# Mutating a nanobody against a Beggiatoa Holliday junction resolvase

An asparagine on a helix marks this site on the Holliday junction resolvase from Beggiatoa, offering a polar amide between aliphatic side chains on one side and more polar ones on the other. The binder is a 117-residue nanobody. Every structure here is computed, and every effect on binding is inferred from those models rather than measured.

Target sequence: MQRISQKIIGVPYGKTKDEIGQLLLRNWQNAIVEQTKNLPKIKGVCVLKLNFLLPADKFPARFPYGPDLEGLIGRVMDSLNSTIFSEVAGGHSCIMSLSVKKTKVPSDKEAGVWLEILTLDS

Starting nanobody: QVQLVESGGGLVQAGDSLRLSCAASGRTDDIRSMGWFRQAPGKERERVASIFVINGKTDYADSVKGRFTISRDNAKRTLYLQMNTLKPEDTAVYYCAAATLYSIGYWGQGTQVTVSS

In silico complex, binder last:
């Protein structure tokens, strides 16, 4: 019934042990909240697709290497629980199917995550 | 471009208070967060405190929680760090930093804080 498609702009971060990296991770989490706070709230079960757009020059690993998907997903879910999943019991537990990939992009200006959500009729 | 200028450092005794200031000038509209970092001799630079510009949320390193307070005066474009109950372990050069969506884009020159026992 409902379809949401949104690019969230910013450099994605997953986990960091670096003190400077912790500031950038907080910026990323806040960017997710600010860019999703006005999107429609999910009320029931859904399918979620994430495409992380990772700038090559910000990560030391060669393509497709980079931040672990588990960490990247966790930061997005933590943030979305306070916005688009804030009105469904259990937050992001309403996701019935999750598809995730990493895509290398040339620079910071292309960086972000494409968010696609399809709600299932219930 | 953005310039950051720190002030307020100095030599104090353990238990004293200091307030650091960081004046921001230039084109600040891309700034999303600001913070204080410190570096002691022979150590890596570490995060002390940060503040997110749009909503005022703050974050502190465990070693300074309850003793330090970060704040920002939006009208004056000035960041502050109130440092109470200073310890010799707080001795370092303190740096103001400003971050965009993409990276830490701007650093100040640093101000020395020295806490004697």
């Amino acid at each position: 019934m409902q379809r949401i498609s949104q690019k969230i702009i910013g450099v994605p971060y997953g986990k960091t042990k670096d003190e400077i990296g912790q500031l950038l991770l907080r910026n990323w989490q806040n960017a997710i909240v600010e860019q999703t706070k006005n999107l429609p709230k999910i009320k029931g079960v859904c399918v979620l697709k994430l495409n992380f757009l990772l700038p090559a020059d910000k990560f030391p690993a060669r393509f497709p290497y980079g931040p672990d998907l588990e960490g990247l997903i966790g930061r997005v879910m933590d943030s979305l629980n306070s916005t688009i999943f804030s009105e469904v019991a259990g937050g992001h537990s309403c996701i019935m199917s999750l598809s995730v990939k990493k895509t290398k992009v040339p620079s910071d200006k292309e960086a972000g995550v494409w968010l696609e959500i399809l709600t299932l009729d219930s | 471009q953005v310039q950051l200028v720190e002030s307020g450092g100095g030599l104090v005794q353990a238990g004293d208070s200091l307030r650091l200031s960081c004046a921001a000038s230039g084109r600040t509209d891309d700034i999303r967060s600001m913070g204080w970092f410190r570096q002691a001799p022979g150590k890596e630079r570490e995060r002390v405190a940060s503040i997110f510009v749009i909503n005022g949320k703050t974050d502190y390193a465990d070693s300074v929680k309850g003793r330090f307070t970060i704040s920002r005066d939006n009208a004056k474009r000035t960041l502050y760090l109130q440092m109470n109950t200073l310890k010799p372990e707080d001795t370092a050069v303190y740096y103001c930093a400003a971050a965009t969506l993409y990276s830490i884009g701007y650093w100040g020159q640093g101000t020395q804080v020295t806490v004697s026992s």

Numbering runs sequentially along each chain, with no antibody scheme. The asparagine, target Asn27, hydrogen-bonds with binder Ser33 and makes a backbone hydrogen bond with binder Thr100. The nanobody's Phe37, Ile104 and Trp107 cover a hydrophobic patch formed by target Ile20, Leu23 and Leu24, while its Arg47 and Asp59 form salt bridges with target Glu19 and Arg26, respectively.

Each design is built on the best one so far, called the reference. All mutations are in the binder.

## Design 1: S33T and L101I

Flag on S33T with L101I: probably no change in predicted affinity. In CDR1, Thr33 keeps the hydrogen bond to target Asn27 and also reaches Leu23. In CDR3, Ile101 stays against target Ile9 and adds Gly10. The extra contacts bring no evident benefit, and the starting nanobody remains the reference.

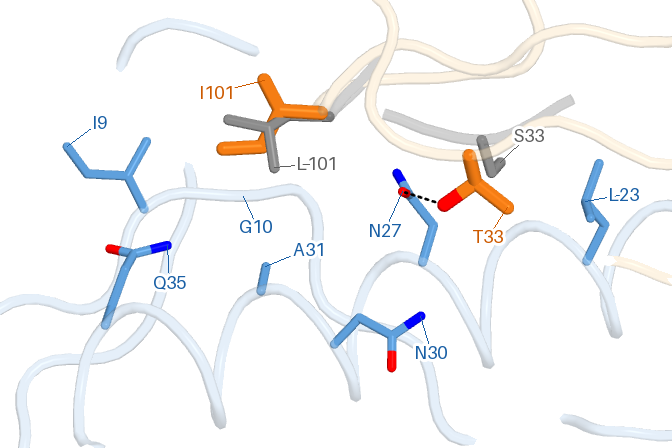
S33T and L101I near target Ile9, Gly10, Leu23 and Asn27, with old side chains gray, new ones orange and target residues blue. These views use one predicted model apiece and draw its polar contacts as dashes; the discussion ignores those that don't recur across predictions.

## Design 2: I54V and I104L

With the reference as the baseline, I54V with I104L lowers predicted affinity. Binder Ile54 in CDR2 rests against target Glu34, and binder Ile104 in CDR3 lies on the hydrophobic patch. Shortening one and moving the other's branch may loosen the fit, but the model cannot place this variant reliably. Neither mutation is kept.

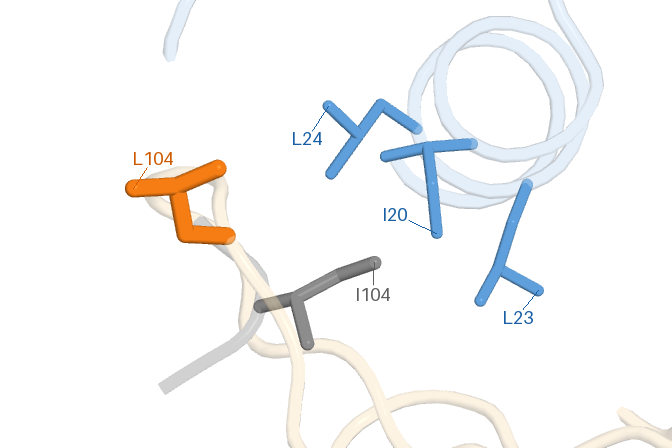
I104L beside target Ile20, Leu23 and Leu24.

## Design 3: S33R

Following S33R, the target is expected to be bound less well than by the reference. A long, charged arginine may not fit where the small serine hydrogen-bonds with target Asn27. Its own contacts are uncertain, and serine stays.

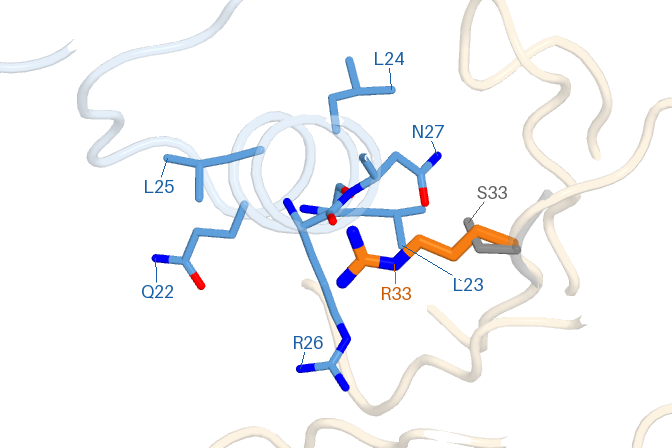
S33R laid onto the reference pose, along target residues Gln22 to Asn27.

## Design 4: L101Y

Flag on L101Y: a predicted affinity loss. Binder Leu101 makes an aliphatic contact with target Ile9, on a strand. The variant has no dependable placement, so it is only an inference that a rigid phenol ring is too bulky here. Leucine stays.

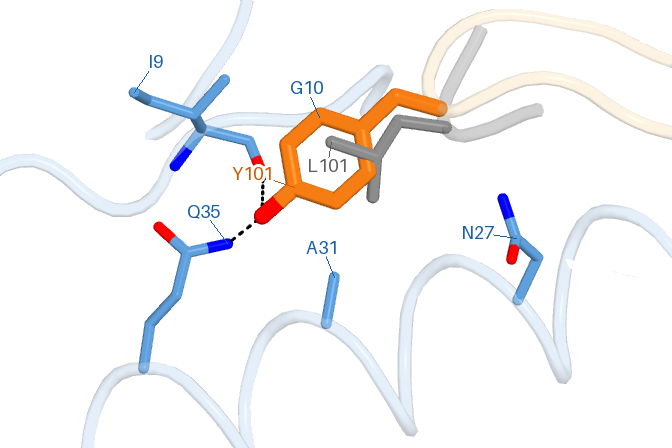
L101Y with target Ile9, Gly10, Ala31 and Gln35.

## Design 5: K57N

Against the reference, K57N raises predicted affinity by a large margin. Lys57 in CDR2 only grazes target Asn30, whereas Asn57 hydrogen-bonds with it. The shorter, neutral amide can both donate and accept, and seems to have the reach to meet the target's amide. This design becomes the reference.

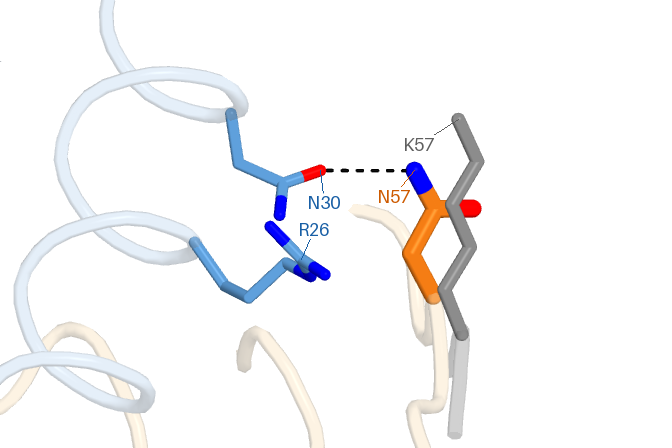
K57N beside target Arg26 and Asn30.

## Design 6: S50H

After S50H, modelled binding is far weaker than the reference's. Ser50 in CDR2 sits against target Leu23, where an imidazole ring plausibly lacks room. No trustworthy arrangement of the complex emerges, and the mutation is dropped.

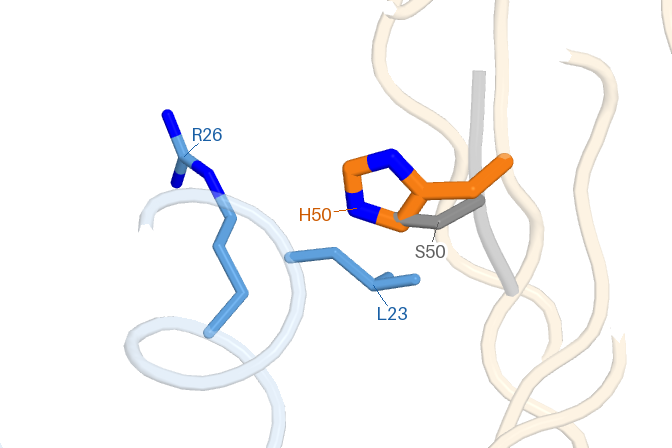
S50H near target Leu23 and Arg26.

## Design 7: N57Y

Flag on N57Y: a large predicted affinity loss. The mutation removes the amide that bonds with target Asn30, and the binding geometry becomes uncertain. Tyrosine can hydrogen-bond too, but its hydroxyl probably lies too far from the backbone to substitute. Asparagine stays.

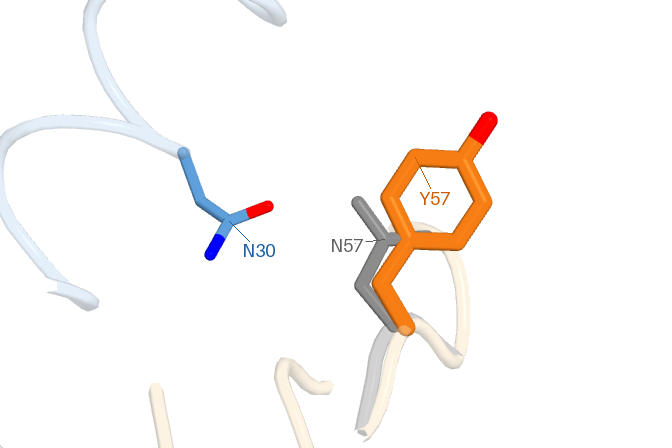
N57Y overlaid on the reference pose beside target Asn30.

## Design 8: N57T and Y102Q

Relative to the reference, N57T with Y102Q sharply lowers predicted affinity. Threonine may be too short to reach target Asn30, while glutamine gives up the CDR3 ring that lies against target Val11, Asp108 and Lys109. Either could be responsible, and the modelled complex is too doubtful to tell. Both are discarded.

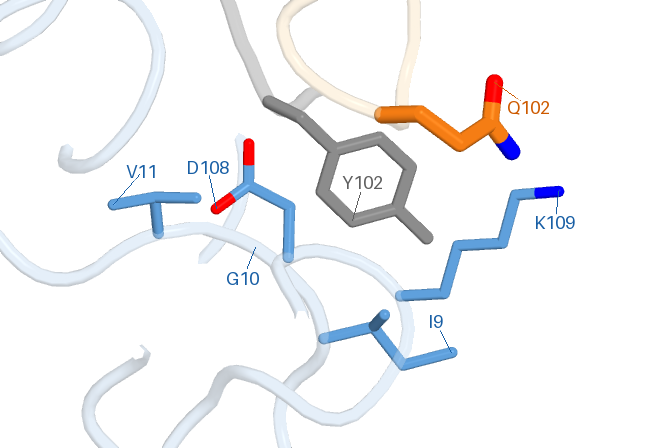
Y102Q on the reference pose, among target Val11, Asp108 and Lys109.

## Design 9: I54F and I104L

Following I54F and I104L, the target is predicted to be held far less well. The isoleucines facing target Glu34 and the hydrophobic patch are both replaced, and no clear binding mode results. I104L has now appeared in two unfavorable pairs, which casts suspicion on it without isolating it. The reference stands.

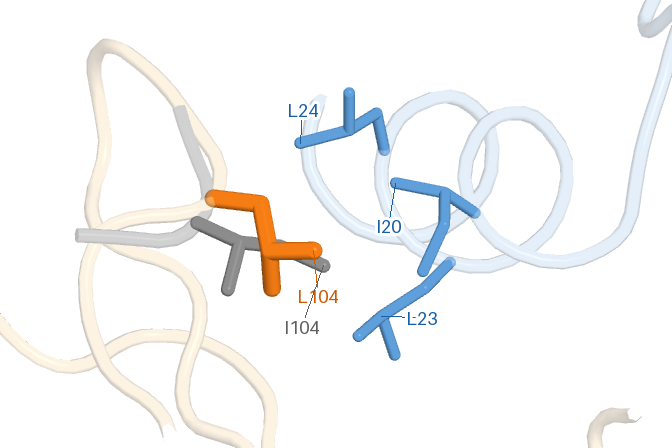
I104L with target Ile20, Leu23 and Leu24.

## Design 10: S33H and F52I

Flag on S33H with F52I: a steep fall in predicted affinity. Histidine puts a ring where binder Ser33 bonds with target Asn27, and isoleucine removes the CDR2 aromatic ring that meets target Asn30. Crowding and lost surface are both plausible, though the new contacts cannot be read with confidence. Neither mutation is retained.

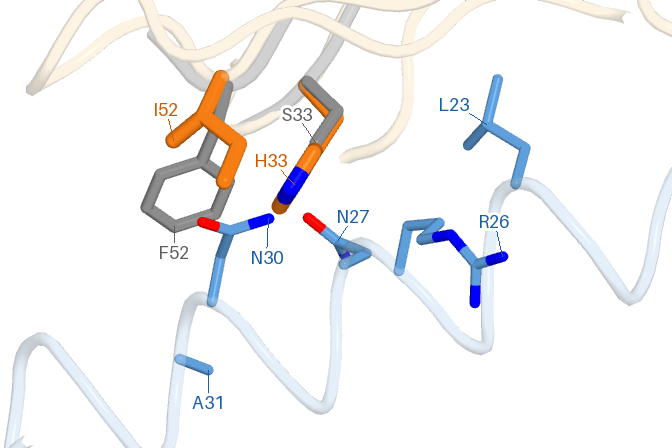
S33H and F52I superposed on the reference pose, near target Asn27 and Asn30.

## Design 11: S103P

Taking the reference as the baseline, S103P greatly reduces computed affinity. Ser103 in CDR3 only brushes target Leu24 and the variant's position is unresolved, so contacts do not explain the drop. Proline may distort the loop by restricting its backbone. Serine stays.

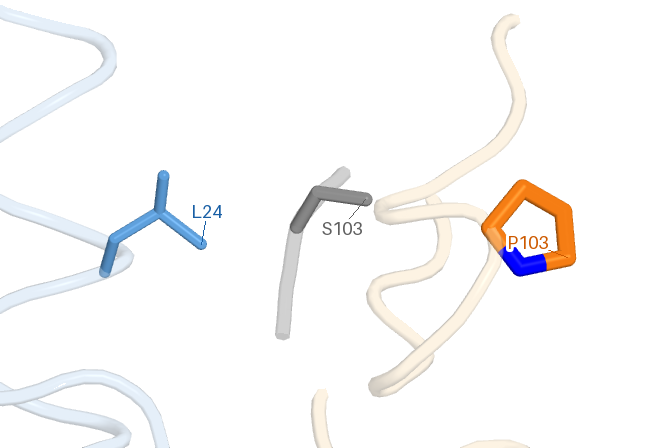
S103P placed on the reference pose next to target Leu24.

## Design 12: T100D

With T100D, the target is expected to be bound far more weakly. Binder Thr100 engages target Asn27 through a backbone hydrogen bond, which aspartate could in principle preserve. The charge or the lost branching might unsettle CDR3, but there is no reliable structure to check. The mutation is dropped.

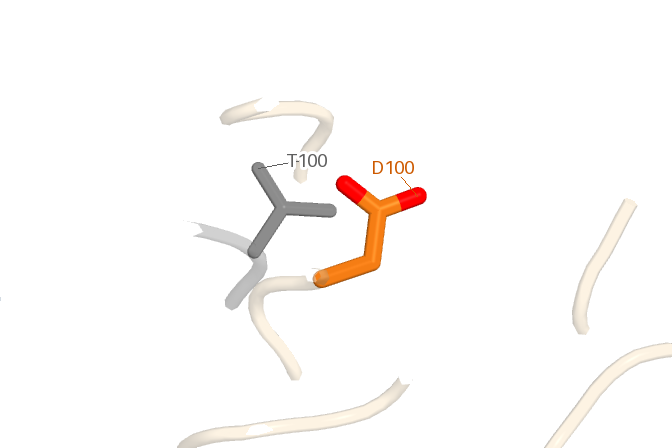
T100D on the reference pose, with no target residue close enough to draw.

## Design 13: S33T

Flag on S33T: a predicted affinity gain. Binder Thr33 retains the hydrogen bond to target Asn27 and now nestles against both Asn27 and Leu23. Elsewhere, binder Phe37 reaches target Glu19, and binder Leu101 forms a backbone-to-backbone hydrogen bond with target Val11.

An added methyl seems to fill space while sparing the hydroxyl, which arginine and histidine lack. The neutral result in design 1 came with L101I and without Asn57, so context may matter. This design becomes the reference.

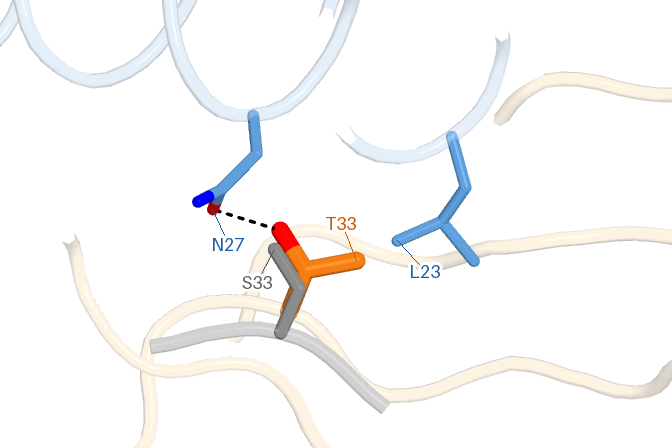
S33T beside target Leu23 and Asn27.

## Design 14: F52Y and I54L

Compared with the reference, F52Y with I54L raises predicted affinity. The partners are unchanged: binder Tyr52 meets target Asn30, and binder Leu54 meets target Glu34. The contacts therefore do not explain the gain, though a hydroxylated ring and a reshaped aliphatic chain may suit this polar stretch of helix. Both are carried forward, with neither credited alone.

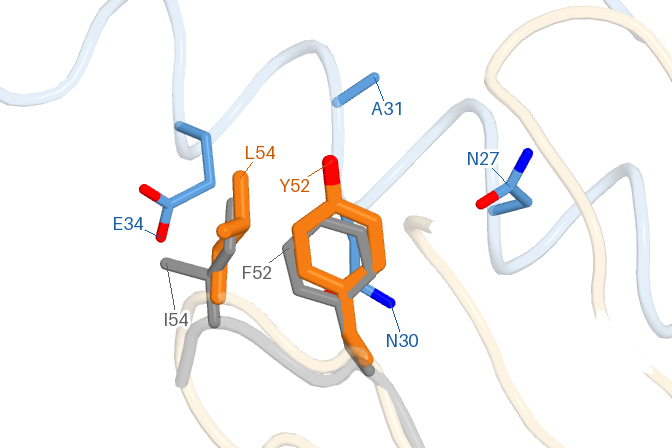
F52Y and I54L along target Asn27, Asn30, Ala31 and Glu34.

## Design 15: I104D

Following I104D, predicted binding is weaker than the reference's. Binder Ile104 covers target Ile20, Leu23 and Leu24, whereas the aspartate finds no lasting partner, consistent with a carboxylate being ill suited to that greasy surface.

The nanobody also shifts. Its Thr33 trades packing against target Asn27 for a backbone hydrogen bond to it and a contact with Arg26. Binder Arg45 replaces binder Glu46 against target Glu19, and binder Phe37 leaves target Ile20. The reference is unchanged.

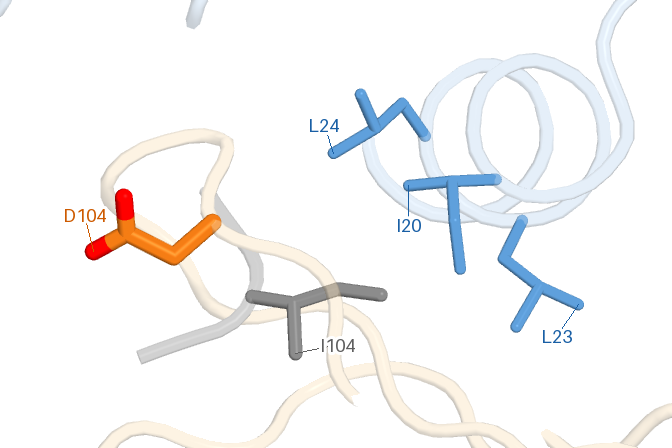
I104D with target Ile20, Leu23 and Leu24.

## Design 16: V53L, L101I, I104D and G105L

Flag on V53L, L101I, I104D and G105L together: a predicted affinity gain. Binder Asp104 now forms a salt bridge with target Lys58, although it also lies near the like charge of target Asp108. Binder Leu105 lightly touches target Ile20 and Leu23, where glycine made no lasting contact, and binder Ser103 settles against target Val11 and Tyr13.

Binder Ile101 keeps the contact with target Ile9, and position 53 still has no regular partner. Binder Arg47 loses target Gln22 and Leu23, and binder Ser50 also loses Leu23.

Since I104D alone is unfavorable, its companions may let CDR3 rearrange so that the charge finds a partner. No single mutation can take the credit, and all four enter the reference.

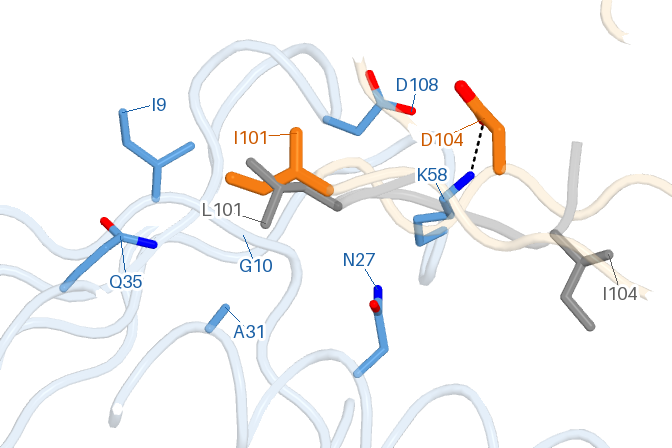
L101I and I104D with target Ile9, Gly10, Lys58 and Asp108.

## Design 17: A99V

A99V keeps predicted affinity at about the reference baseline. Ala99 in CDR3 only skims target Leu23, Leu24 and Asn27, while valine sits firmly against them. Binder Arg47 gains a salt bridge with target Glu19, but binder Thr33 loses target Leu23, so the changes may cancel. Alanine stays.

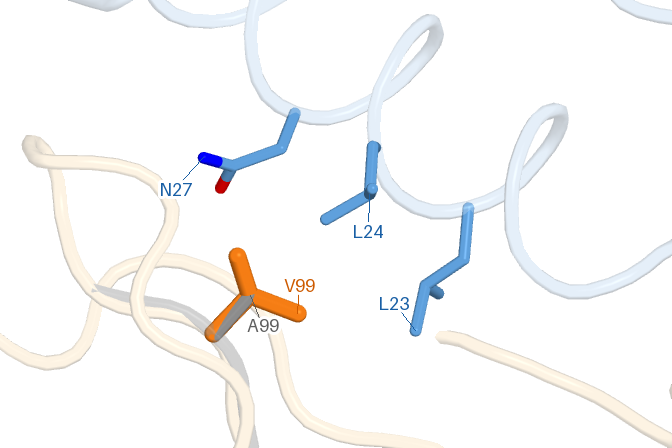
A99V facing target Leu23, Leu24 and Asn27.

## Design 18: L54R, N55G, D59N and S103D

Following L54R, N55G, D59N and S103D, the target is expected to be bound far less well. D59N removes the charge paired with target Arg26, and S103D puts a carboxylate where serine meets target Val11 and Tyr13. L54R replaces the leucine against target Glu34, while N55G removes a side chain that grazes target Asn30 and Glu34. The complex is too uncertain to assign a cause, and none is kept.

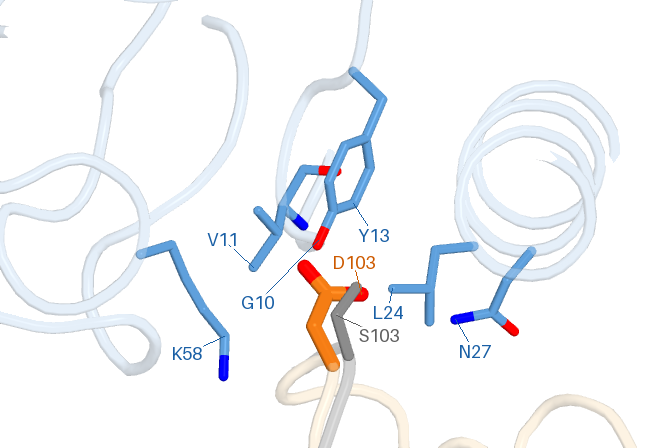
S103D laid onto the reference pose, near target Val11, Tyr13 and Lys58.

## The final design

Design 16 is the best overall, with predicted binding far better than the starting nanobody's and a confidently modelled interface. It carries S33T, F52Y, V53L, I54L, K57N, L101I, I104D and G105L.

Final sequence: QVQLVESGGGLVQAGDSLRLSCAASGRTDDIRTMGWFRQAPGKERERVASIYLLNGNTDYADSVKGRFTISRDNAKRTLYLQMNTLKPEDTAVYYCAAATIYSDLYWGQGTQVTVSS

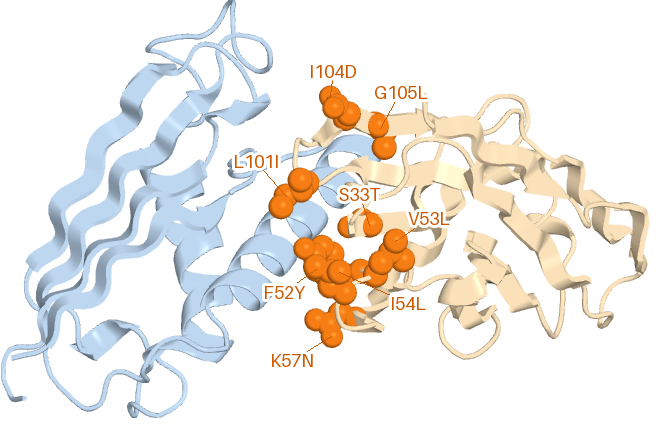
The whole final complex, with the target pale blue, the binder pale orange and side chains that differ from the start as orange spheres.

## What this target wants from a binder

Along the target's polar helix face, the predictions favor compact hydrogen-bonding side chains: binder Asn57 for target Asn30, and binder Thr33 for target Asn27. Both gains are isolated by single mutations. Binder Tyr52 and Leu54 are favored as a pair against target Asn30 and Glu34. The best model also keeps binder Asp59 paired with target Arg26, and the backbone hydrogen bond between binder Thr100 and target Asn27.

The framework aromatics Phe37 and Trp107 cover the region of target Ile20 and Leu23, with binder Glu46 and Arg47 against target Glu19. In CDR3, the models favor an aliphatic residue at 101 for target Ile9, and retain tyrosine at 102 for target Asp108 and Lys109 and serine at 103 for target Val11 and Tyr13. Position 104 takes either isoleucine on the hydrophobic patch or, with the accompanying mutations of design 16, aspartate paired with target Lys58.

The predictions disfavor bulky replacements at binder positions 33, 50 and 57, tyrosine at 101, proline at 103, aspartate at 100, and aspartate introduced alone at 104. Added contact does not always raise predicted affinity, so each mutation is best judged with its effects on the rest of the interface.